# Redesigning a minibinder for ureidoglycolate hydrolase

The target is ureidoglycolate hydrolase from Mesangiospermae, possibly just one domain of it.

Target sequence: MHIEDRPLKFSTITHHASVTQCLGSIGSHVWYLGVAKPSIVDPAEIKGTAGADLVQSKCGHFYTPPSVDDVRVFKISGPKFLKLDRGTWHAGPLFLGKTMDFYNLELSNTNVVDHTTHSFKKNKVVFSIDE

Starting binder: MKEIKLTVYEVDAEAAKKQGLTVIETEGIENAKTPEELLEVLKKVAPEEGDELLKMREKNRRSQ

In silico complex, binder last:
């Protein structure tokens, strides 16, 4: 996978409910990934006030929206590969420089687009990576 | 619009796991050029993760 022009800023993050994904830089260059912990929920197991924030995706799964405070950024250096669990929120890969090539292994158990995006633009927030 | 500057930390296995990520470290992984070659490397160096990816791939083929 060849990627161009990924500046170190983001305001949206994405998770996959039915996809296991692995990402790594070809040539082991430095890259960054915005992340937030999985928030997919089983509505049958929700207790207390958990239903107040629940969102149902286009694909039918349920999740709680990630908060601004949940967002983290990792720097990845060297011969490393990241496996993203189902439901892990991510933005990127991001990098300095104009282009970078990535291993991207995505496995889906359906032909349906499994791409759930959350935007922080409603909070009027843009994240930047302070390297 | 408010800009939030996030402090960057070099990824480590414990911090990554808290976010639902597994770090796979291998010198051999940089030589894999196809999805099939990547799966073969993962089977050897991270068999649990490679096995999960293989199971997801098998489900996708059968649903076709």
């Amino acid at each position: 996978m060849h990627i161009e022009d990924r500046p170190l800023k983001f305001s949206t993050i994405t998770h996959h409910a039915s996809v296991t994904q692995c990402l790594g830089s070809i040539g082991s260059h430095v890259w960054y990934l915005g992340v937030a912990k999985p928030s997919i929920v089983d509505p049958a197991e929700i207790k207390g006030t958990a239903g107040a924030d629940l969102v149902q995706s286009k694909c039918g799964h349920f999740y709680t929206p990630p908060s601004v405070d949940d967002v983290r950024v990792f720097k990845i250096s060297g011969p490393k590969f990241l496996k993203l669990d189902r439901g892990t929120w991510h933005a990127g890969p991001l990098f300095l420089g104009k282009t970078m090539d990535f291993y991207n292994l995505e496995l889906s158990n359906t032909n349906v687009v499994d791409h759930t995006t959350h935007s922080f633009k409603k909070n009027k927030v843009v994240f930047s990576i302070d390297e | 619009m408010k800009e939030i500057k996030l402090t960057v930390y070099e990824v480590d296995a414990e911090a990554a796991k808290k976010q639902g990520l597994t770090v796979i470290e291998t010198e051999g992984i940089e030589n894999a050029k196809t999805p099939e070659e990547l799966l073969e490397v993962l089977k050897k160096v991270a068999p649990e993760e490679g096995d999960e990816l293989l199971k997801m791939r098998e489900k996708n083929r059968r649903s076709q």

Every structure and binding effect described here came from computation, not from experiment.

Step 1. Changing the binder's leucine 54 to tyrosine and asparagine 60 to arginine made it more likely to bind, by the model. Neither original residue had held a steady contact. In a shifted pose, Tyr54 lay against target Leu105, Glu106 and Leu107 and hydrogen-bonded to the Thr20 backbone, while Arg60 formed a salt bridge with target Asp101. Both plausibly helped, and this design became the baseline.

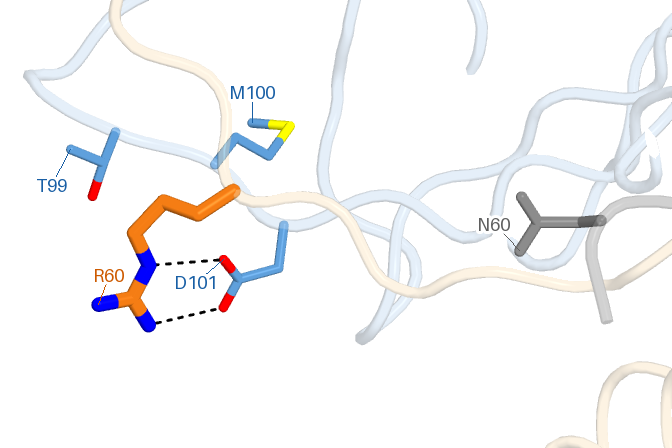
Asparagine 60 to arginine near target Thr99 and Asp101, with the old binder overlaid on the new pose, the old side chain gray, the new one orange and target residues blue. Only one of the repeated predictions is pictured each time, with dashes for its possible hydrogen bonds; the text goes by what most predictions agree on, which may be fewer bonds.

Step 2. Alanine 15 to leucine, leucine 21 to histidine, leucine 38 to alanine and tyrosine 54 to valine were together computed to be strongly unfavorable. Val54 lost the tyrosine's packing, and Ala38 no longer reached target Phe81. His21 put a polar ring among target Val35, Phe74 and Leu84, probably a poor match for that greasy patch. Leu15 simply kept alanine's contact with Phe74.

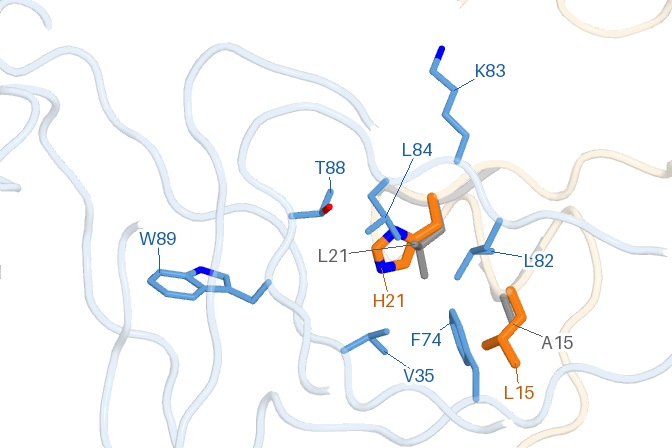
Leucine 21 to histidine and alanine 15 to leucine, with target Val35, Phe74 and Leu84.

Step 3. With methionine 1 to glutamine, glutamate 10 to aspartate and serine 63 to glutamine, the binder was less likely to bind, by the model. The pose moved, and Gln1 retained only Val126 of methionine's target partners. Asp10, perhaps too short, lost the hydrogen bonds to target Ser77, and Gln63 gave up serine's hold on target Phe95 and Lys98.

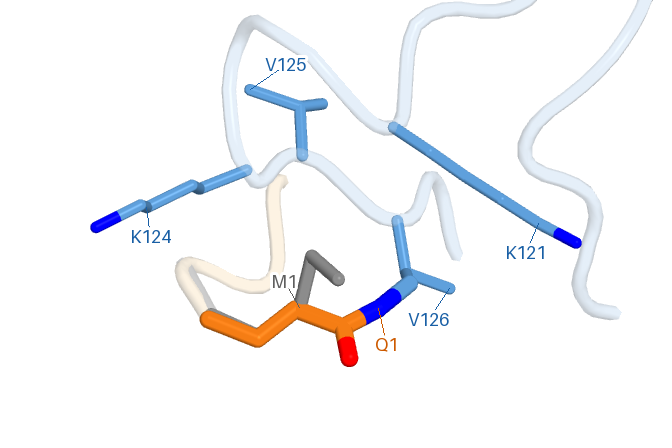
Methionine 1 to glutamine beside target Lys124, Val125 and Val126.

Step 4. Threonine 22 to isoleucine and glutamate 25 to arginine were computed to be unfavorable as a pair. Ile22 preserved the backbone pairing with target Lys83. Glu25, however, had formed a salt bridge with target Lys80, and arginine put a positive charge beside that lysine. Repulsion may explain the result, though the pose also shifted.

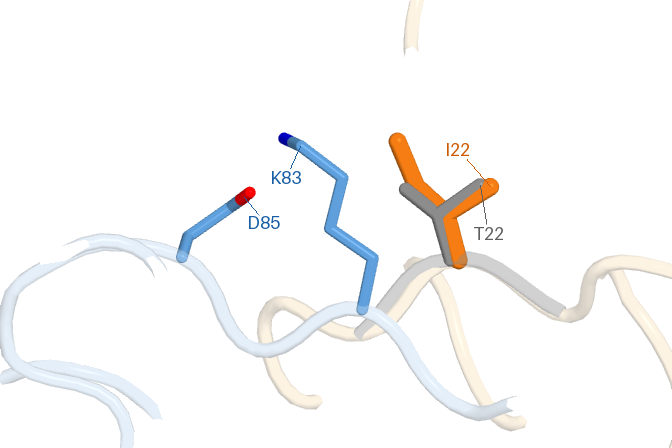
Threonine 22 to isoleucine near target Lys83 and Asp85.

Step 5. Methionine 1 to leucine, glutamate 58 to arginine and arginine 61 to glutamine left the design about as likely to bind as the baseline, by the model. Leu1 lost target Val125, Arg58 gained a salt bridge to target Asp101, and Gln61 still rested on target Phe95 and Phe102 while adding Pro93. The extra contacts brought no clear benefit, and the edits were not kept.

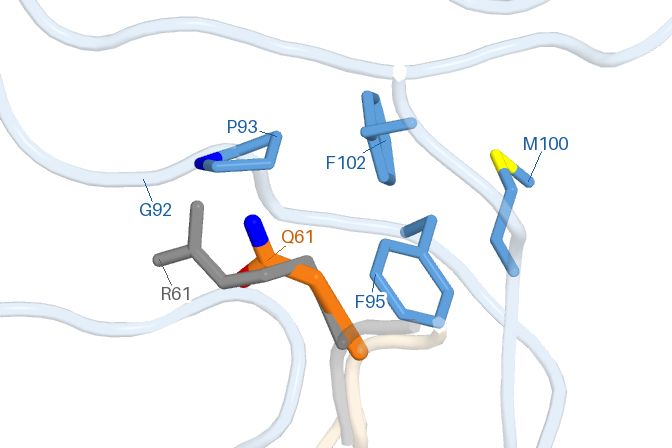
Arginine 61 to glutamine among target Pro93, Phe95 and Phe102.

Step 6. The combination of lysine 2 to leucine, isoleucine 4 to leucine, leucine 6 to alanine and leucine 53 to phenylalanine was computed to be unfavorable. Positions 2 and 4 kept their strand pairing, but little Ala6 could no longer reach target Phe10 and Phe127, probably leaving hydrophobic surface uncovered. Phe53 also lost the backbone hydrogen bonds to target Ser108.

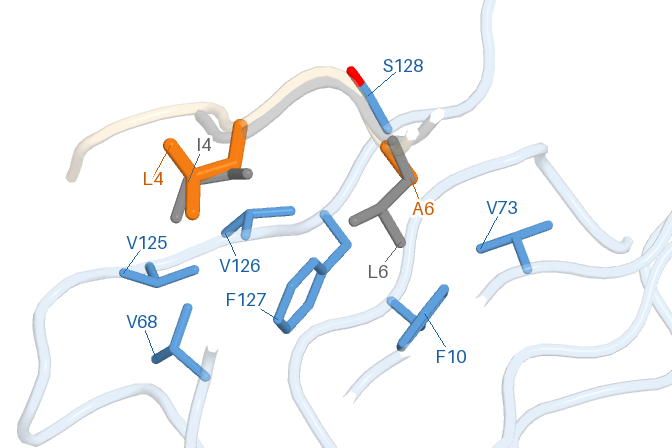
Isoleucine 4 to leucine and leucine 6 to alanine, with target Phe10, Val73 and Phe127.

Step 7. Threonine 7 to tyrosine, valine 8 to asparagine and threonine 22 to histidine produced a design less likely to bind, by the model. Tyr7, like threonine, only grazed the target. Asn8 gained a hydrogen bond to the target's Asp130 backbone, and His22 one to Asp85. Those gains may have been outweighed by placing a polar amide against target Tyr32 and Ile129, or by the loss of binder Glu25's salt bridge.

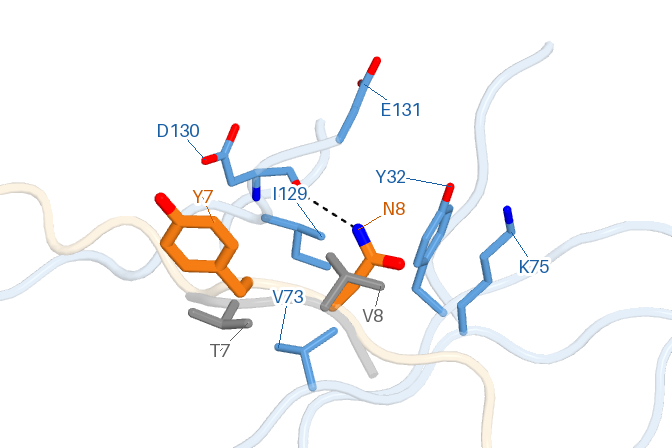
Valine 8 to asparagine and threonine 7 to tyrosine, near target Tyr32, Val73, Ile129 and Asp130.

Step 8. Glutamate 10 to aspartate, tyrosine 54 to glutamine and arginine 60 to asparagine were jointly computed to be unfavorable. Asp10 again missed target Ser77, and Gln54 found no lasting partner. In a shifted pose, Asn60 traded the salt bridge with target Asp101 for a hydrogen bond to the Thr110 backbone. The side-chain contacts won at positions 54 and 60 in step 1 were gone.

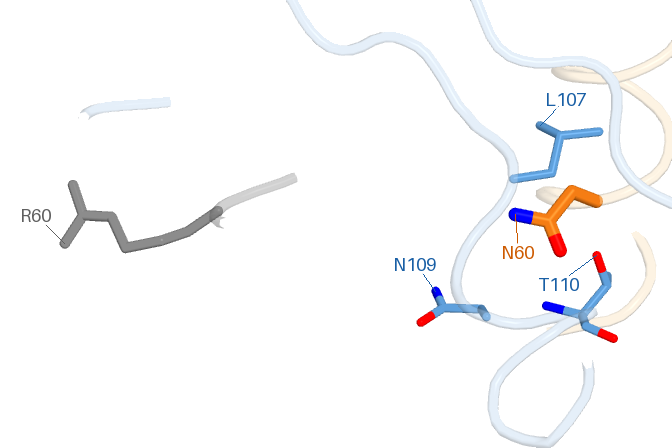
Arginine 60 to asparagine near target Leu107, Asn109 and Thr110, with the old binder overlaid on the new pose.

Step 9. After glutamine 19 to leucine, methionine 56 to leucine and lysine 59 to leucine, the binder was more likely to bind, by the model. Leu19 gave up a hydrogen bond to the target's Lys37 backbone but nestled against Lys37 and Arg72 as well as Val35 and Phe74. Leu56 matched methionine's contacts, and Leu59 added packing on target Asn104. Broader nonpolar contact may account for the gain. All three edits entered the baseline.

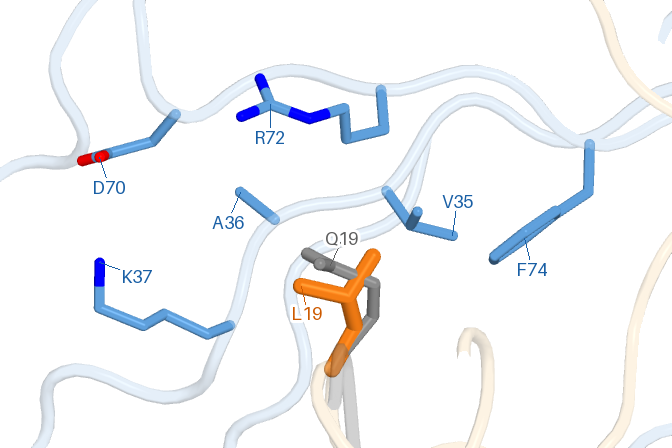
Glutamine 19 to leucine among target Val35, Lys37, Arg72 and Phe74.

Step 10. Glutamate 3 to aspartate, leucine 42 to phenylalanine, glutamate 48 to serine and arginine 57 to leucine made binding less likely, by the model. Asp3 kept the salt bridge to target Lys9, and Phe42 exchanged target Leu105 for Cys22. The clearer losses were Glu48's salt bridges to target Lys83 and Arg86, and the backbone pairing of position 57 with target Asn104.

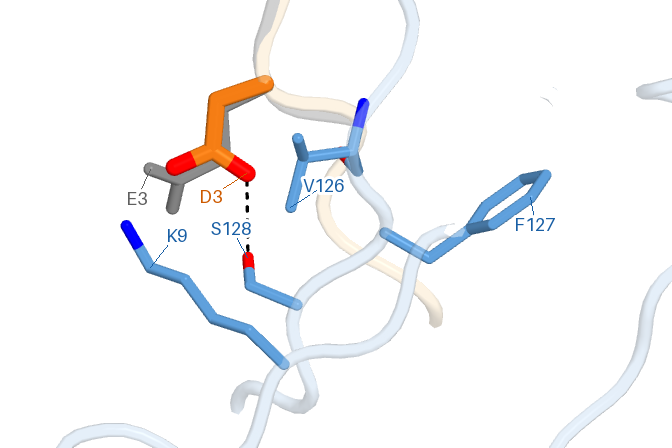
Glutamate 3 to aspartate beside target Lys9 and Ser128.

Step 11. Lysine 2 to valine, glutamate 3 to proline, lysine 55 to proline and serine 63 to arginine were computed to be unfavorable overall. Val2 kept its backbone bonds, but Pro3 lost target Lys9 and Ser128, and Arg63 merely brushed target Lys98. Pro55 no longer paired with target Glu106, as might be expected of a residue with no backbone NH to donate.

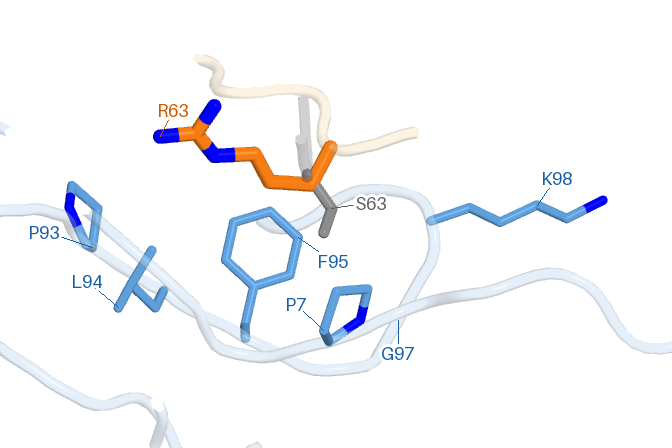
Serine 63 to arginine near target Phe95 and Lys98.

Step 12. A design carrying aspartate 12 to glutamate, glutamate 25 to arginine, lysine 55 to arginine and glutamate 58 to arginine was less likely to bind, by the model. Glu12 and Arg58 gained salt bridges to target Lys80 and Asp101, respectively, and Arg55 added contact with target Ser108. Against that, Arg25 lost glutamate's pairing with Lys80, and binder Glu10 let go of target Ser77. Those losses may have mattered more.

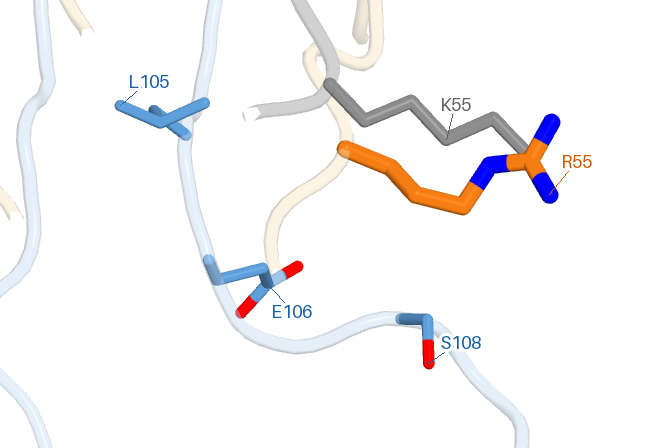
Lysine 55 to arginine beside target Leu105, Glu106 and Ser108.

Step 13. Glutamate 30 to leucine, leucine 38 to histidine, valine 45 to tyrosine and leucine 53 to asparagine were computed to be favorable, and all became part of the baseline. Leu30 offered target Pro79 a more hydrophobic neighbor than glutamate, while His38 stayed on target Phe81 and Tyr103. Position 45 gained a hydrogen bond from its backbone to target Lys83, and Asn53 paired with the target's Ser108 backbone. Binder Glu48 lost its salt bridge to Lys83, apparently an affordable trade.

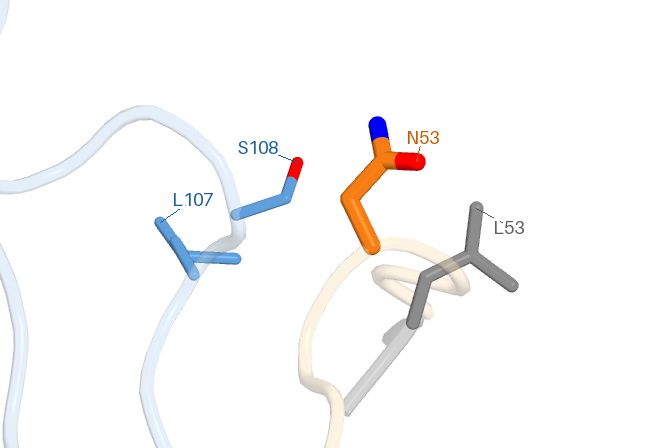
Leucine 53 to asparagine near target Leu107 and Ser108, with the old binder overlaid on the new pose.

Step 14. Alanine 15 to proline, leucine 30 to isoleucine and lysine 55 to alanine left the binder less likely to bind, by the model. Each kept its target partner (Phe74, Pro79 and Glu106, respectively), so those contacts do not explain the result. Proline may have disturbed the first helix, since nearby binder Glu10 lost its hydrogen bonds to target Ser77.

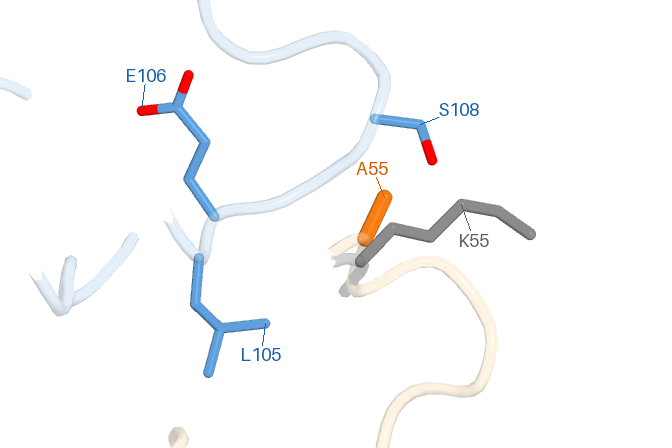
Lysine 55 to alanine beside target Leu105, Glu106 and Ser108.

Step 15. Taken together, leucine 19 to glutamate, proline 47 to isoleucine and tyrosine 54 to arginine were computed to be highly unfavorable. Glu19 lost the packing on target Lys37 and Arg72 and set a charge against Val35 and Phe74, probably a costly placement. Ile47 lost target Thr20. Arg54 hydrogen-bonded to that threonine and still touched target Leu105 and Leu107, but no longer Glu106.

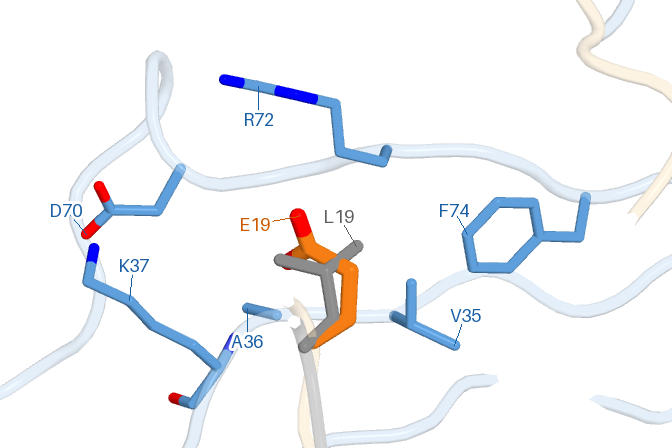
Leucine 19 to glutamate among target Val35, Lys37, Arg72 and Phe74.

Step 16. Glutamate 10 to glutamine, leucine 56 to threonine and arginine 57 to asparagine made the design far less likely to bind, by the model. Uncharged Gln10 kept a hydrogen bond to target Ser77 but lost the salt bridge with Lys80. The smaller Thr56 gave up leucine's packing on target Tyr103 and Leu105. Asn57 preserved its backbone pairing, making the other two edits the likelier causes.

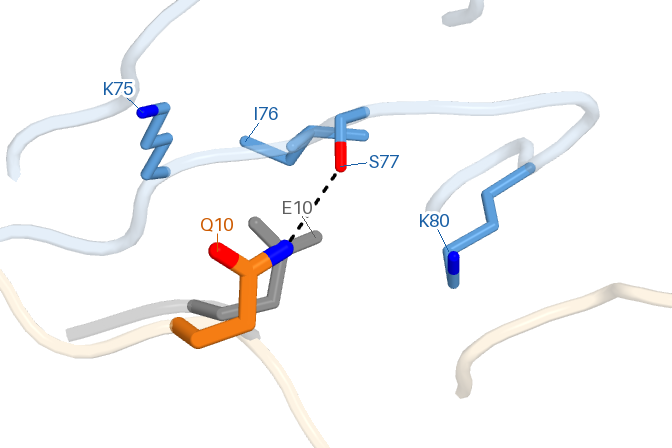
Glutamate 10 to glutamine near target Ser77 and Lys80.

The best design came from step 13 and carried the edits of steps 1, 9 and 13. Its interface was confidently predicted, and by the model it was far more likely to bind than the starting binder.

Final binder: MKEIKLTVYEVDAEAAKKLGLTVIETEGILNAKTPEEHLEVLKKYAPEEGDENYKLRELRRRSQ

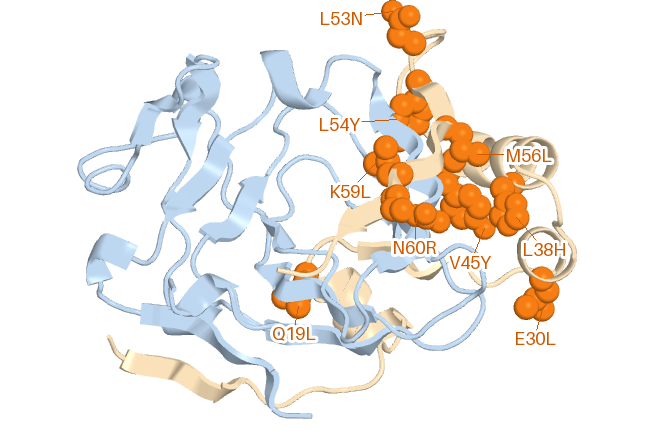
The final complex, with the target pale blue, the binder pale orange and side chains that differ from the start as orange spheres.

Because edits always came in groups, the lessons for single positions are inferences. The predictions favored a binder that paired its backbone with the target in several places: binder positions 2–6 along target Lys124–Asp130, 22–24 along Phe81–Lys83, and 53–63 along Lys98–Ser108.

Around those pairings, they favored nonpolar side chains on hydrophobic target surfaces: Leu6 on Phe10 and Phe127, Val8 on Tyr32 and Ile129, Leu19 and Leu21 on Val35 and Phe74, and Tyr54 and Leu56 around Leu105. They also favored complementary charges, with binder Glu10 and Glu25 facing target Lys80 and binder Arg60 facing target Asp101, and a small serine at binder position 63.

The predictions argued against proline in the binder's paired strands, a positive charge at 25, shortening or neutralizing Glu10, and smaller or more polar residues at those hydrophobic sites. An extra hydrogen bond or salt bridge was often not enough when established contacts were lost along the way.